Student: Which surface of the target, the heme ABC exporter ATP-binding protein CcmA, does this 80-residue minibinder cover?

Target: MLTAEKIYCVRNSRLLFSDIHFSIAPGEMLQVGGHNGVGKSSLLRIVAGLLQPESGQVFWNNQLIMQSDFYQHLHYLGHLLGIKSELTILENILFALPDSQCSLDHIKIILKNWSLDNVMYDFCGTLSQGQRQRVALARLQLSTKRVWILDEPFANLDNHGILQLEKLLQNHLNNGGVILLSTHHERALKGVKPMLLEL

Starting binder: DDDDDDDEELVRRGLKKAQALAKKMEKDPKGKDGKKLADKLVKVMQEIVKEVDLDEDEMEELLELYKAASKFMEEMKKQQ

Structure prediction before any mutation:
């Protein structure tokens, strides 16, 4: 269970949000909504321990995230995706899975699901924005991490990519996963009823 | 821009210190010094995020350091 209690965020001497509290149990998703610049990415970074809140605490299984096994279970997808331009698509995938239990055949199936199999040996520096998004989501699909914190994961996706991501999110929840995600627009997810937090 | 250069240097030194602590921690996984090193590593990482906004490479590096500290503390619990 991921819990945030009394989170306050001040940036450049301006209060972005105050008194934020939530709990996400296994099989649950929290969707953070609001306008760009309202602090959605800041909230996700606070929960991940990448930004210091003005006050408040974040807990994993009733322990402070820094004193728990939280980071062994965390997959963080930031706004800039964490993709290394000097590596191929395949190398980016394998680097993210250093103790991989996945066969190359399985990786190829996942890459095909994201329409990346034809370009798996291309350097990520040559990819379009949408292709880079899909590489990050292929890495997420191969992840064994229970807790997903996803900043704008629907960005730069066509209709096929959106449907694939919706299926991926639903499957993760069905397996008892925990999801915190932000989105630019209110979006009804098919097969999922997320808790909503409007900033 | 001069303030940005100072902040960038502060983050760089903080990350180098955190990396050095992580390496020392890995060399003494079962010692009392290892637990002390893990606690110090967490504290250094918290100071980094308190002082300056991180870029994406710095955030990724910090997440790996948090993961290493978490794994080490989990192993220490098994020794007790």
């Amino acid at each position: 269970m991921l819990t945030a209690e009394k989170i306050y965020c001040v940036r450049n001497s301006r209060l972005l949000f105050s008194d934020i509290h939530f709990s996400i149990a296994p099989g649950e998703m929290l969707q953070v909504g609001g306008h760009n610049g309202v602090g959605k990415s800041s909230l996700l970074r606070i929960v991940a321990g990448l930004l210091q809140p003005e006050s408040g605490q974040v807990f994993w299984n009733n322990q402070l995230i820094m004193q728990s096994d939280f980071y062994q279970h965390l997959h963080y997808l930031g706004h800039l995706l964490g993709i290394k331009s000097e590596l191929t698509i395949l190398e980016n995938i394998l680097f993210a899975l250093p103790d991989s239990q996945c066969s190359l055949d399985h990786i190829k199936i996942i890459l095909k699901n994201w329409s990346l199999d034809n370009v798996m040996y291309d350097f990520c520096g040559t990819l379009s924005q949408g292709q880079r998004q899909r590489v990050a989501l292929a890495r997420l699909q191969l992840s064994t991490k229970r807790v997903w914190i996803l900043d704008e994961p629907f960005a730069n996706l066509d209709n096929h990519g959106i449907l694939q991501l919706e299926k991926l999110l639903q499957n993760h929840l069905n397996n008892g996963g925990v999801i915190l995600l932000s989105t630019h627009h209110e979006r009804a997810l098919k097969g999922v009823k997320p808790m909503l937090l409007e900033l | 821009d001069d303030d940005d250069d100072d902040d960038e240097e502060l983050v760089r030194r903080g990350l180098k210190k955190a990396q050095a602590l992580a390496k020392k921690m890995e060399k003494d996984p079962k010692g009392k010094d290892g637990k002390k090193l893990a606690d110090k590593l967490v504290k250094v990482m918290q100071e980094i995020v308190k002082e300056v906004d991180l870029d994406e490479d710095e955030m990724e590096e910090l997440l790996e350091l948090y993961k290493a500290a978490s794994k080490f503390m989990e192993e220490m619990k098994k020794q007790q």

Tutor: It covers a patch of loops, helices and strands that includes the target's Gly49 to Gln52, Met66 to Tyr76 and Gly78 to Gly82, mainly using its own second and third helices. The structures and outcomes here are all predictions, with no measurements behind them.

Student: What is the impact of E56R on binding strength?

Tutor: Predicted binding strength falls sharply. The binder's Glu56, in helix 3, rests against the target's Leu80, whereas the arginine variant has no reliable placement. A longer, positive side chain probably suits this loop poorly.

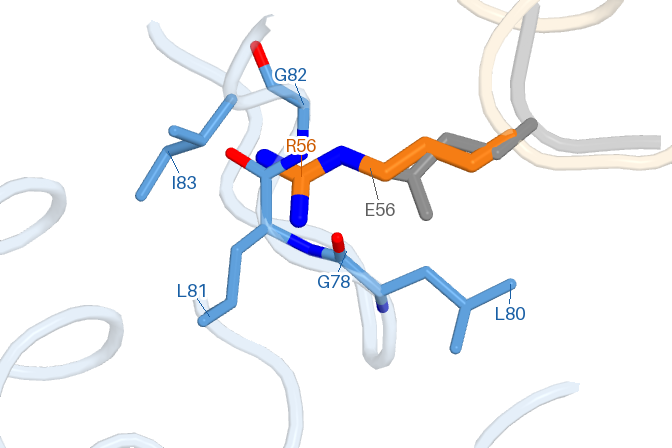
E56R overlaid on the earlier pose near the target's Leu80, Leu81 and Gly82, with the old side chain gray, the new one orange and target residues blue. Throughout, dashed lines are the polar contacts of just the one model drawn; the description keeps to bonds found in a majority of the models.

Student: Does V52P improve affinity?

Tutor: Yes, predicted affinity improves, making this the running best. Neither valine nor proline at this binder loop position keeps a steady target contact, but the binder's Val49 gains a backbone hydrogen bond with the target's Gln52. Proline restricts the backbone, so it may help by shaping the loop.

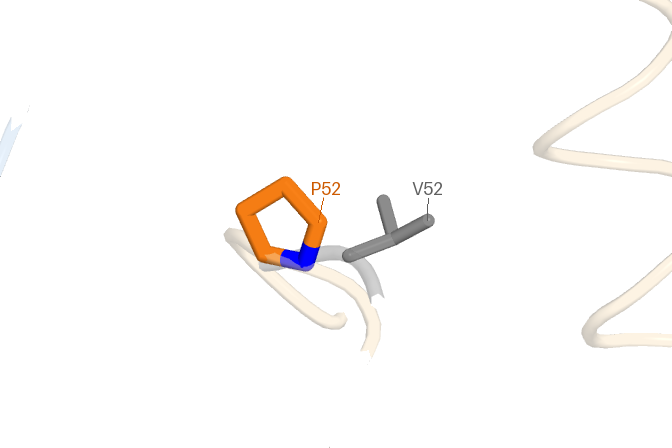
V52P, with no target residue near enough to draw.

Student: Any binding benefit from adding V42R and E60H?

Tutor: Yes, a predicted benefit, and both are kept. In helix 2, Val42 only grazes the target's Met66, and arginine makes no lasting contact. In helix 3, position 60 trades a salt bridge with the target's Lys84 for histidine packing against Leu81 and Gly82.

The binder's Glu56 now hydrogen-bonds to the target backbone at His79, Leu80 and Leu81, although its Val49 and Lys50 lose their contacts with the target's Gln52. A closer fit along the Leu81 loop may explain the gain, but neither mutation can be credited alone.

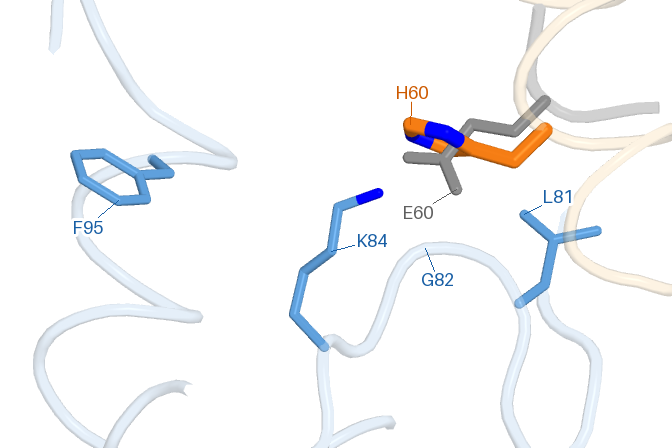
E60H beside the target's Leu81, Gly82 and Lys84.

Student: How does Y66I affect binding strength?

Tutor: Modelled binding weakens greatly. The binder's Tyr66, in helix 3, packs against the target's Gly49, Met66 and Tyr71 and hydrogen-bonds to the Gly49 backbone. With isoleucine, no dependable complex emerges, plausibly because it lacks both the broad ring and the hydroxyl.

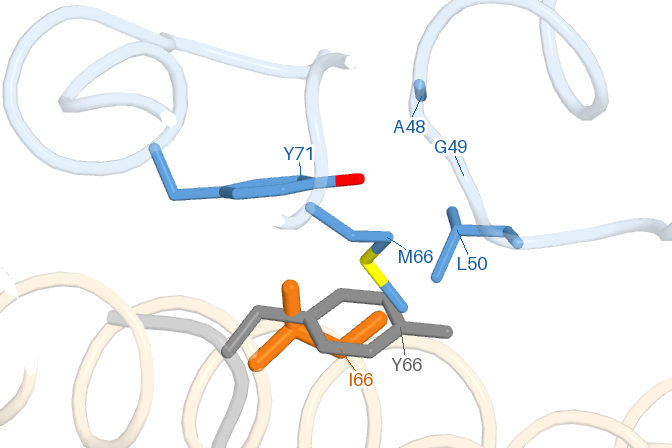
Y66I among the target's Gly49, Met66 and Tyr71.

Student: Do V49M and M59A together raise affinity?

Tutor: No, computed affinity drops steeply. At binder position 49, in helix 2, methionine extends valine's contact with the target's Leu50 to the whole Gly49 to Gln52 stretch. In helix 3, however, Met59 lies against the target's Arg45, Leu50 and Leu81, and alanine reaches only Leu50. The binder's Leu63 also loses Leu81. That lost packing may outweigh the new contacts, though this step cannot separate the mutations.

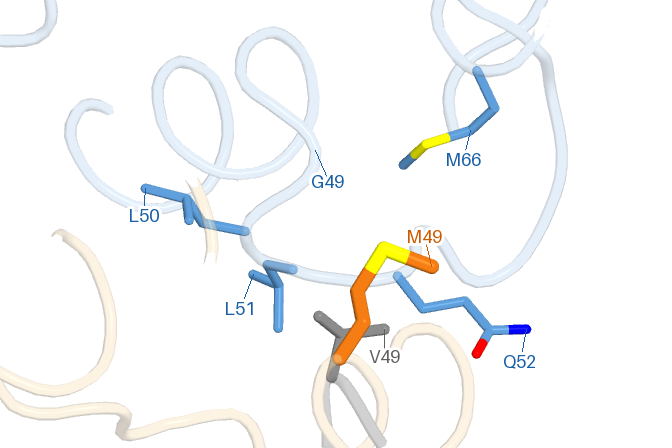
V49M along the target's Gly49 to Gln52.

Student: Is anything gained from Q46R with L54F?

Tutor: No, the pair is a major predicted liability. The binder's Gln46, in helix 2, just brushes the target's Gln52, and its loop residue Leu54 skims Arg45 and Leu50. The variant cannot be placed with confidence. Both replacements are larger, but such light contacts don't explain the loss.

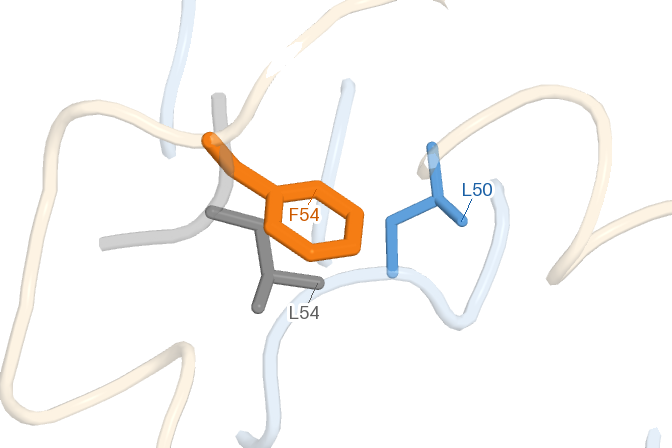
L54F near the target's Leu50.

Student: What do A38L and E74L do to binding strength?

Tutor: Predicted binding strength increases, and this becomes the running best. Binder position 38, in helix 2, has no steady target contact either way. In helix 3, Glu74 hardly touches the target's Gln72, while leucine packs against Asp69. The binder's Arg42 gains a hydrogen bond to the target's Met66 backbone and its Met73 settles against Ser68, though its Ser70 stops packing against Gln72.

Removing a negative charge near an aspartate could help, as could better packing within the binder from Leu38. Their shares are unknown.

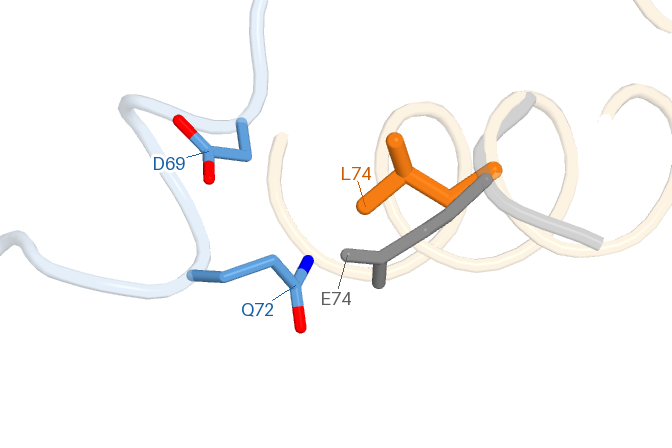
E74L beside the target's Asp69 and Gln72.

Student: Does M73V improve affinity?

Tutor: No, expected affinity falls a long way. The binder's Met73, late in helix 3, lies against the target's Gln67 and Ser68, and the shorter valine holds neither. Further away, the binder's Met59 and Leu63 lose the target's Leu81, and its His60 loses Gly82. Methionine's reach may therefore help seat the whole helix.

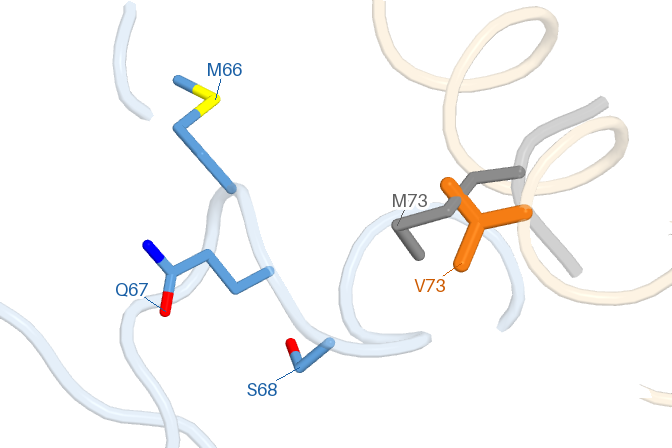
M73V near the target's Met66, Gln67 and Ser68.

Student: Any benefit from V49G with L74R?

Tutor: None, as they carry a heavy predicted penalty. The running best has Val49 against the target's Leu50 and Leu51, and Leu74 against Asp69, while the variant has no trustworthy pose. Glycine removes a side chain and can loosen a helix, and arginine replaces a nonpolar contact with a charged one. Either could be responsible.

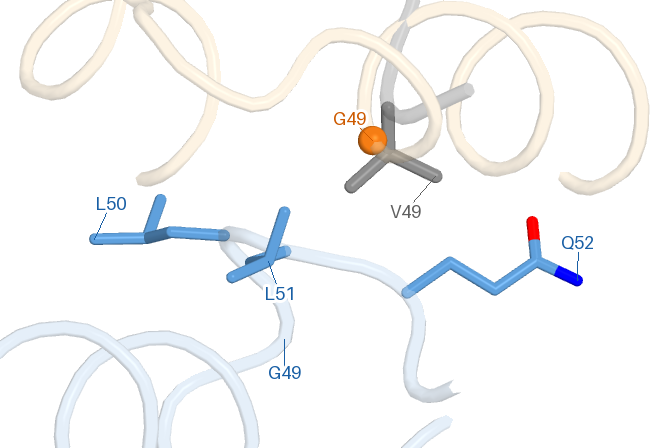
V49G beside the target's Leu50, Leu51 and Gln52.

Student: What is the impact of V49S and E56D?

Tutor: Predicted binding strength is about the same, so neither is kept. The binder's Ser49 gives up valine's packing on the target's Leu50 and Leu51 for a backbone hydrogen bond with Gln52, which the binder's Lys50 now touches too.

Where Glu56 bonds to the target backbone from His79 to Leu81, the shorter Asp56 bonds only to Leu80, while still packing against Leu80 and Leu81. The binder's Leu63 loses the target's Tyr71. Keeping a carboxylate at this loop may be enough.

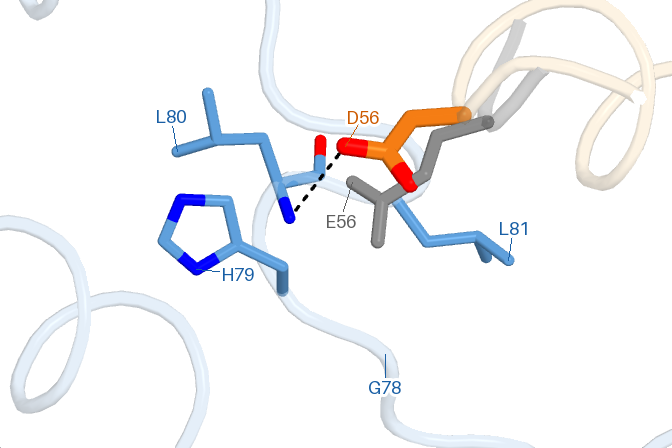
E56D beside the target's His79, Leu80 and Leu81.

Student: Does E56R improve the affinity of the current running best?

Tutor: No, modelled affinity again drops sharply. The binder's Glu56 hydrogen-bonds to the target's His79 to Leu81 backbone, and with arginine the placement becomes uncertain. A carboxylate can accept hydrogen bonds from backbone NH groups, while arginine's side chain is a donor. That would explain why aspartate is tolerated and arginine is not.

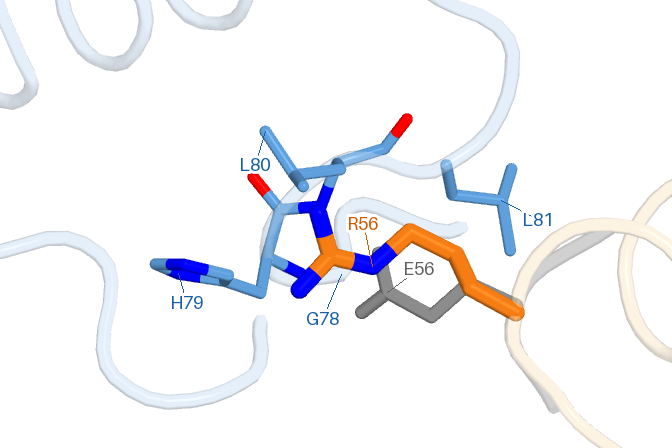
E56R overlaid on the earlier pose by the target's His79, Leu80 and Leu81.

Student: Any binding benefit from V49S alone?

Tutor: The prediction shows little benefit or harm, and Val49 stays. Serine loses the packing against the target's Leu50 and Leu51 but hydrogen-bonds with Gln52, both backbone to backbone and through a side chain. The binder's Lys50 also meets Gln52. Polar contacts seem to make up for the nonpolar ones here.

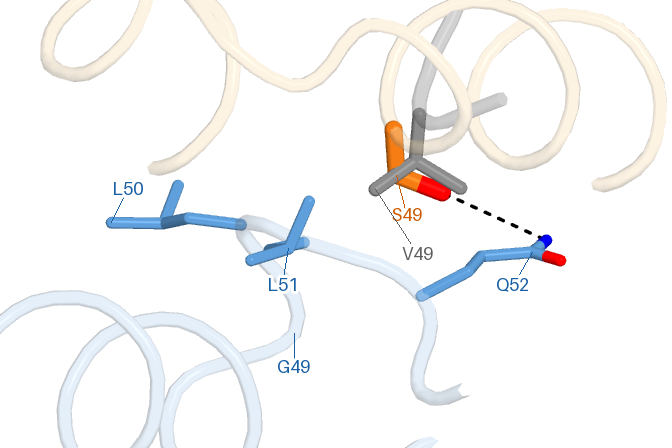
V49S along the target's Gly49 to Gln52.

Student: How do Y66V and K67D affect binding strength?

Tutor: Computed binding strength decreases greatly. Besides Tyr66 and its bond to the target's Gly49, the binder gives up Lys67, which lies against the target's Tyr71 and bonds through its backbone to Gln72. No convincing complex remains. Both replacements are short, and probably leave the surface around Tyr71 poorly covered.

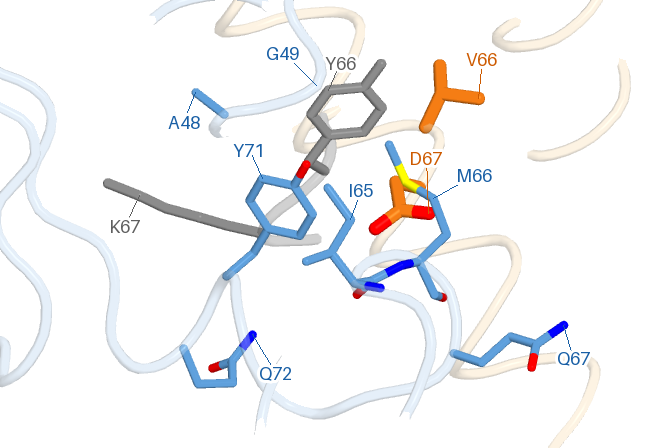
Y66V and K67D overlaid on the earlier pose near the target's Gly49, Met66, Tyr71 and Gln72.

Student: Does Y66V with S70V improve affinity?

Tutor: No, predicted affinity is far lower. The binder loses Tyr66's hydrogen bond to the target's Gly49, along with Ser70's bonds from helix 3 to the Ser68 backbone and Gln72. It adopts a different pose, with Val66 against the target's Leu94 and Val70 against Leu87, Glu91 and Phe95. Valine has no hydroxyl, so the pair may remove bonds that specify where the helix sits.

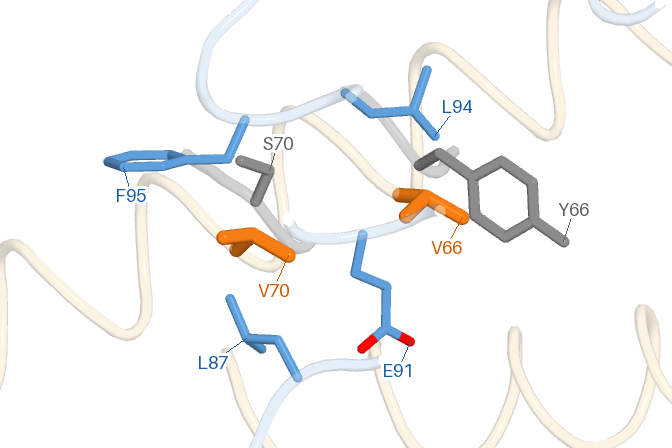
Y66V and S70V, with the old binder overlaid on the variant's pose, near the target's Leu87, Glu91, Leu94 and Phe95.

Student: Is anything gained by combining E56R and Y66V?

Tutor: No, the predicted cost is large. The binder loses Glu56's hold on the target's His79 to Leu81 and Tyr66's on Gly49, Met66 and Tyr71, and its position is left unresolved. This fits the earlier losses at both positions.

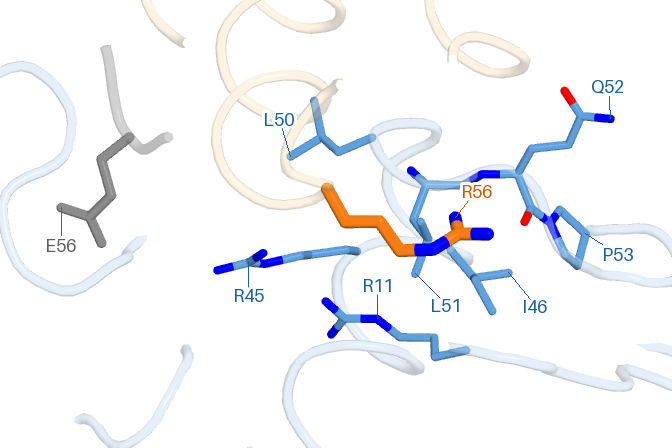
E56R overlaid on the earlier pose, with the target's Arg11, Arg45, Leu50 and Gln52.

Student: What is the impact of K67F?

Tutor: Expected binding strength falls steeply. The binder's Lys67 contacts the target's Tyr71 and Gln72, and the phenylalanine variant has no credible placement. A rigid ring may not fit where a flexible chain does, though the contacts leave the cause open.

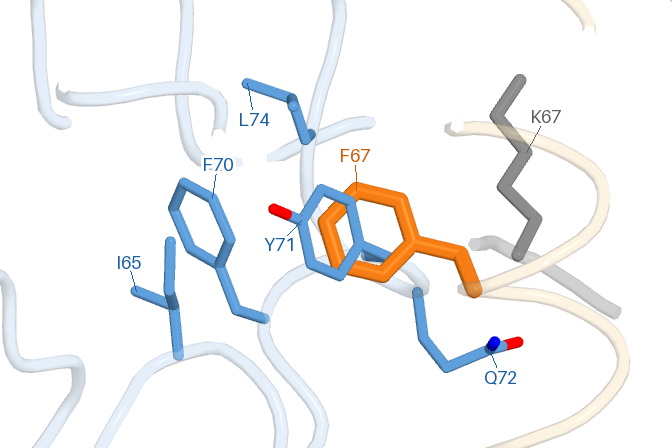
K67F overlaid on the earlier pose near the target's Phe70, Tyr71 and Gln72.

Student: Which design is best overall?

Tutor: The one carrying A38L, V42R, V52P, E60H and E74L. It has a confidently modelled interface and is predicted to bind far better than the start.

Final binder: DDDDDDDEELVRRGLKKAQALAKKMEKDPKGKDGKKLLDKLRKVMQEIVKEPDLDEDEMHELLELYKAASKFMLEMKKQQ

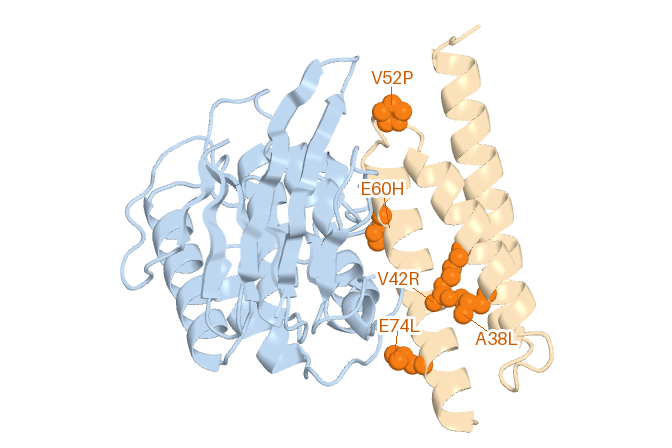
The final complex, with the target pale blue, the binder pale orange and side chains that differ from the start as orange spheres.

Student: What does this target want from a binder?

Tutor: The predictions favor a helix with nonpolar Met59, Leu62 and Leu63 over the target surface formed by Leu50, Tyr71, Tyr76 and Leu81. Along that helix they favor a carboxylate at 56 for the target's His79 to Leu81 backbone, tyrosine at 66 for Gly49, flexible lysine at 67 for Tyr71, a small hydroxyl at 70 for Ser68 and Gln72, and methionine's length at 73. The evidence for positions 59 and 70 comes from paired mutations, and 62 and 63 are never varied.

Around this core, the binder's Asp53 pairs with the target's Arg11, proline is favored at 52, and position 49 accepts valine or serine. His60 and Arg42 are supported as a pair, as are Leu38 and Leu74. The predictions argue against arginine at 56, branched aliphatic residues at 66, phenylalanine at 67 and valine at 73.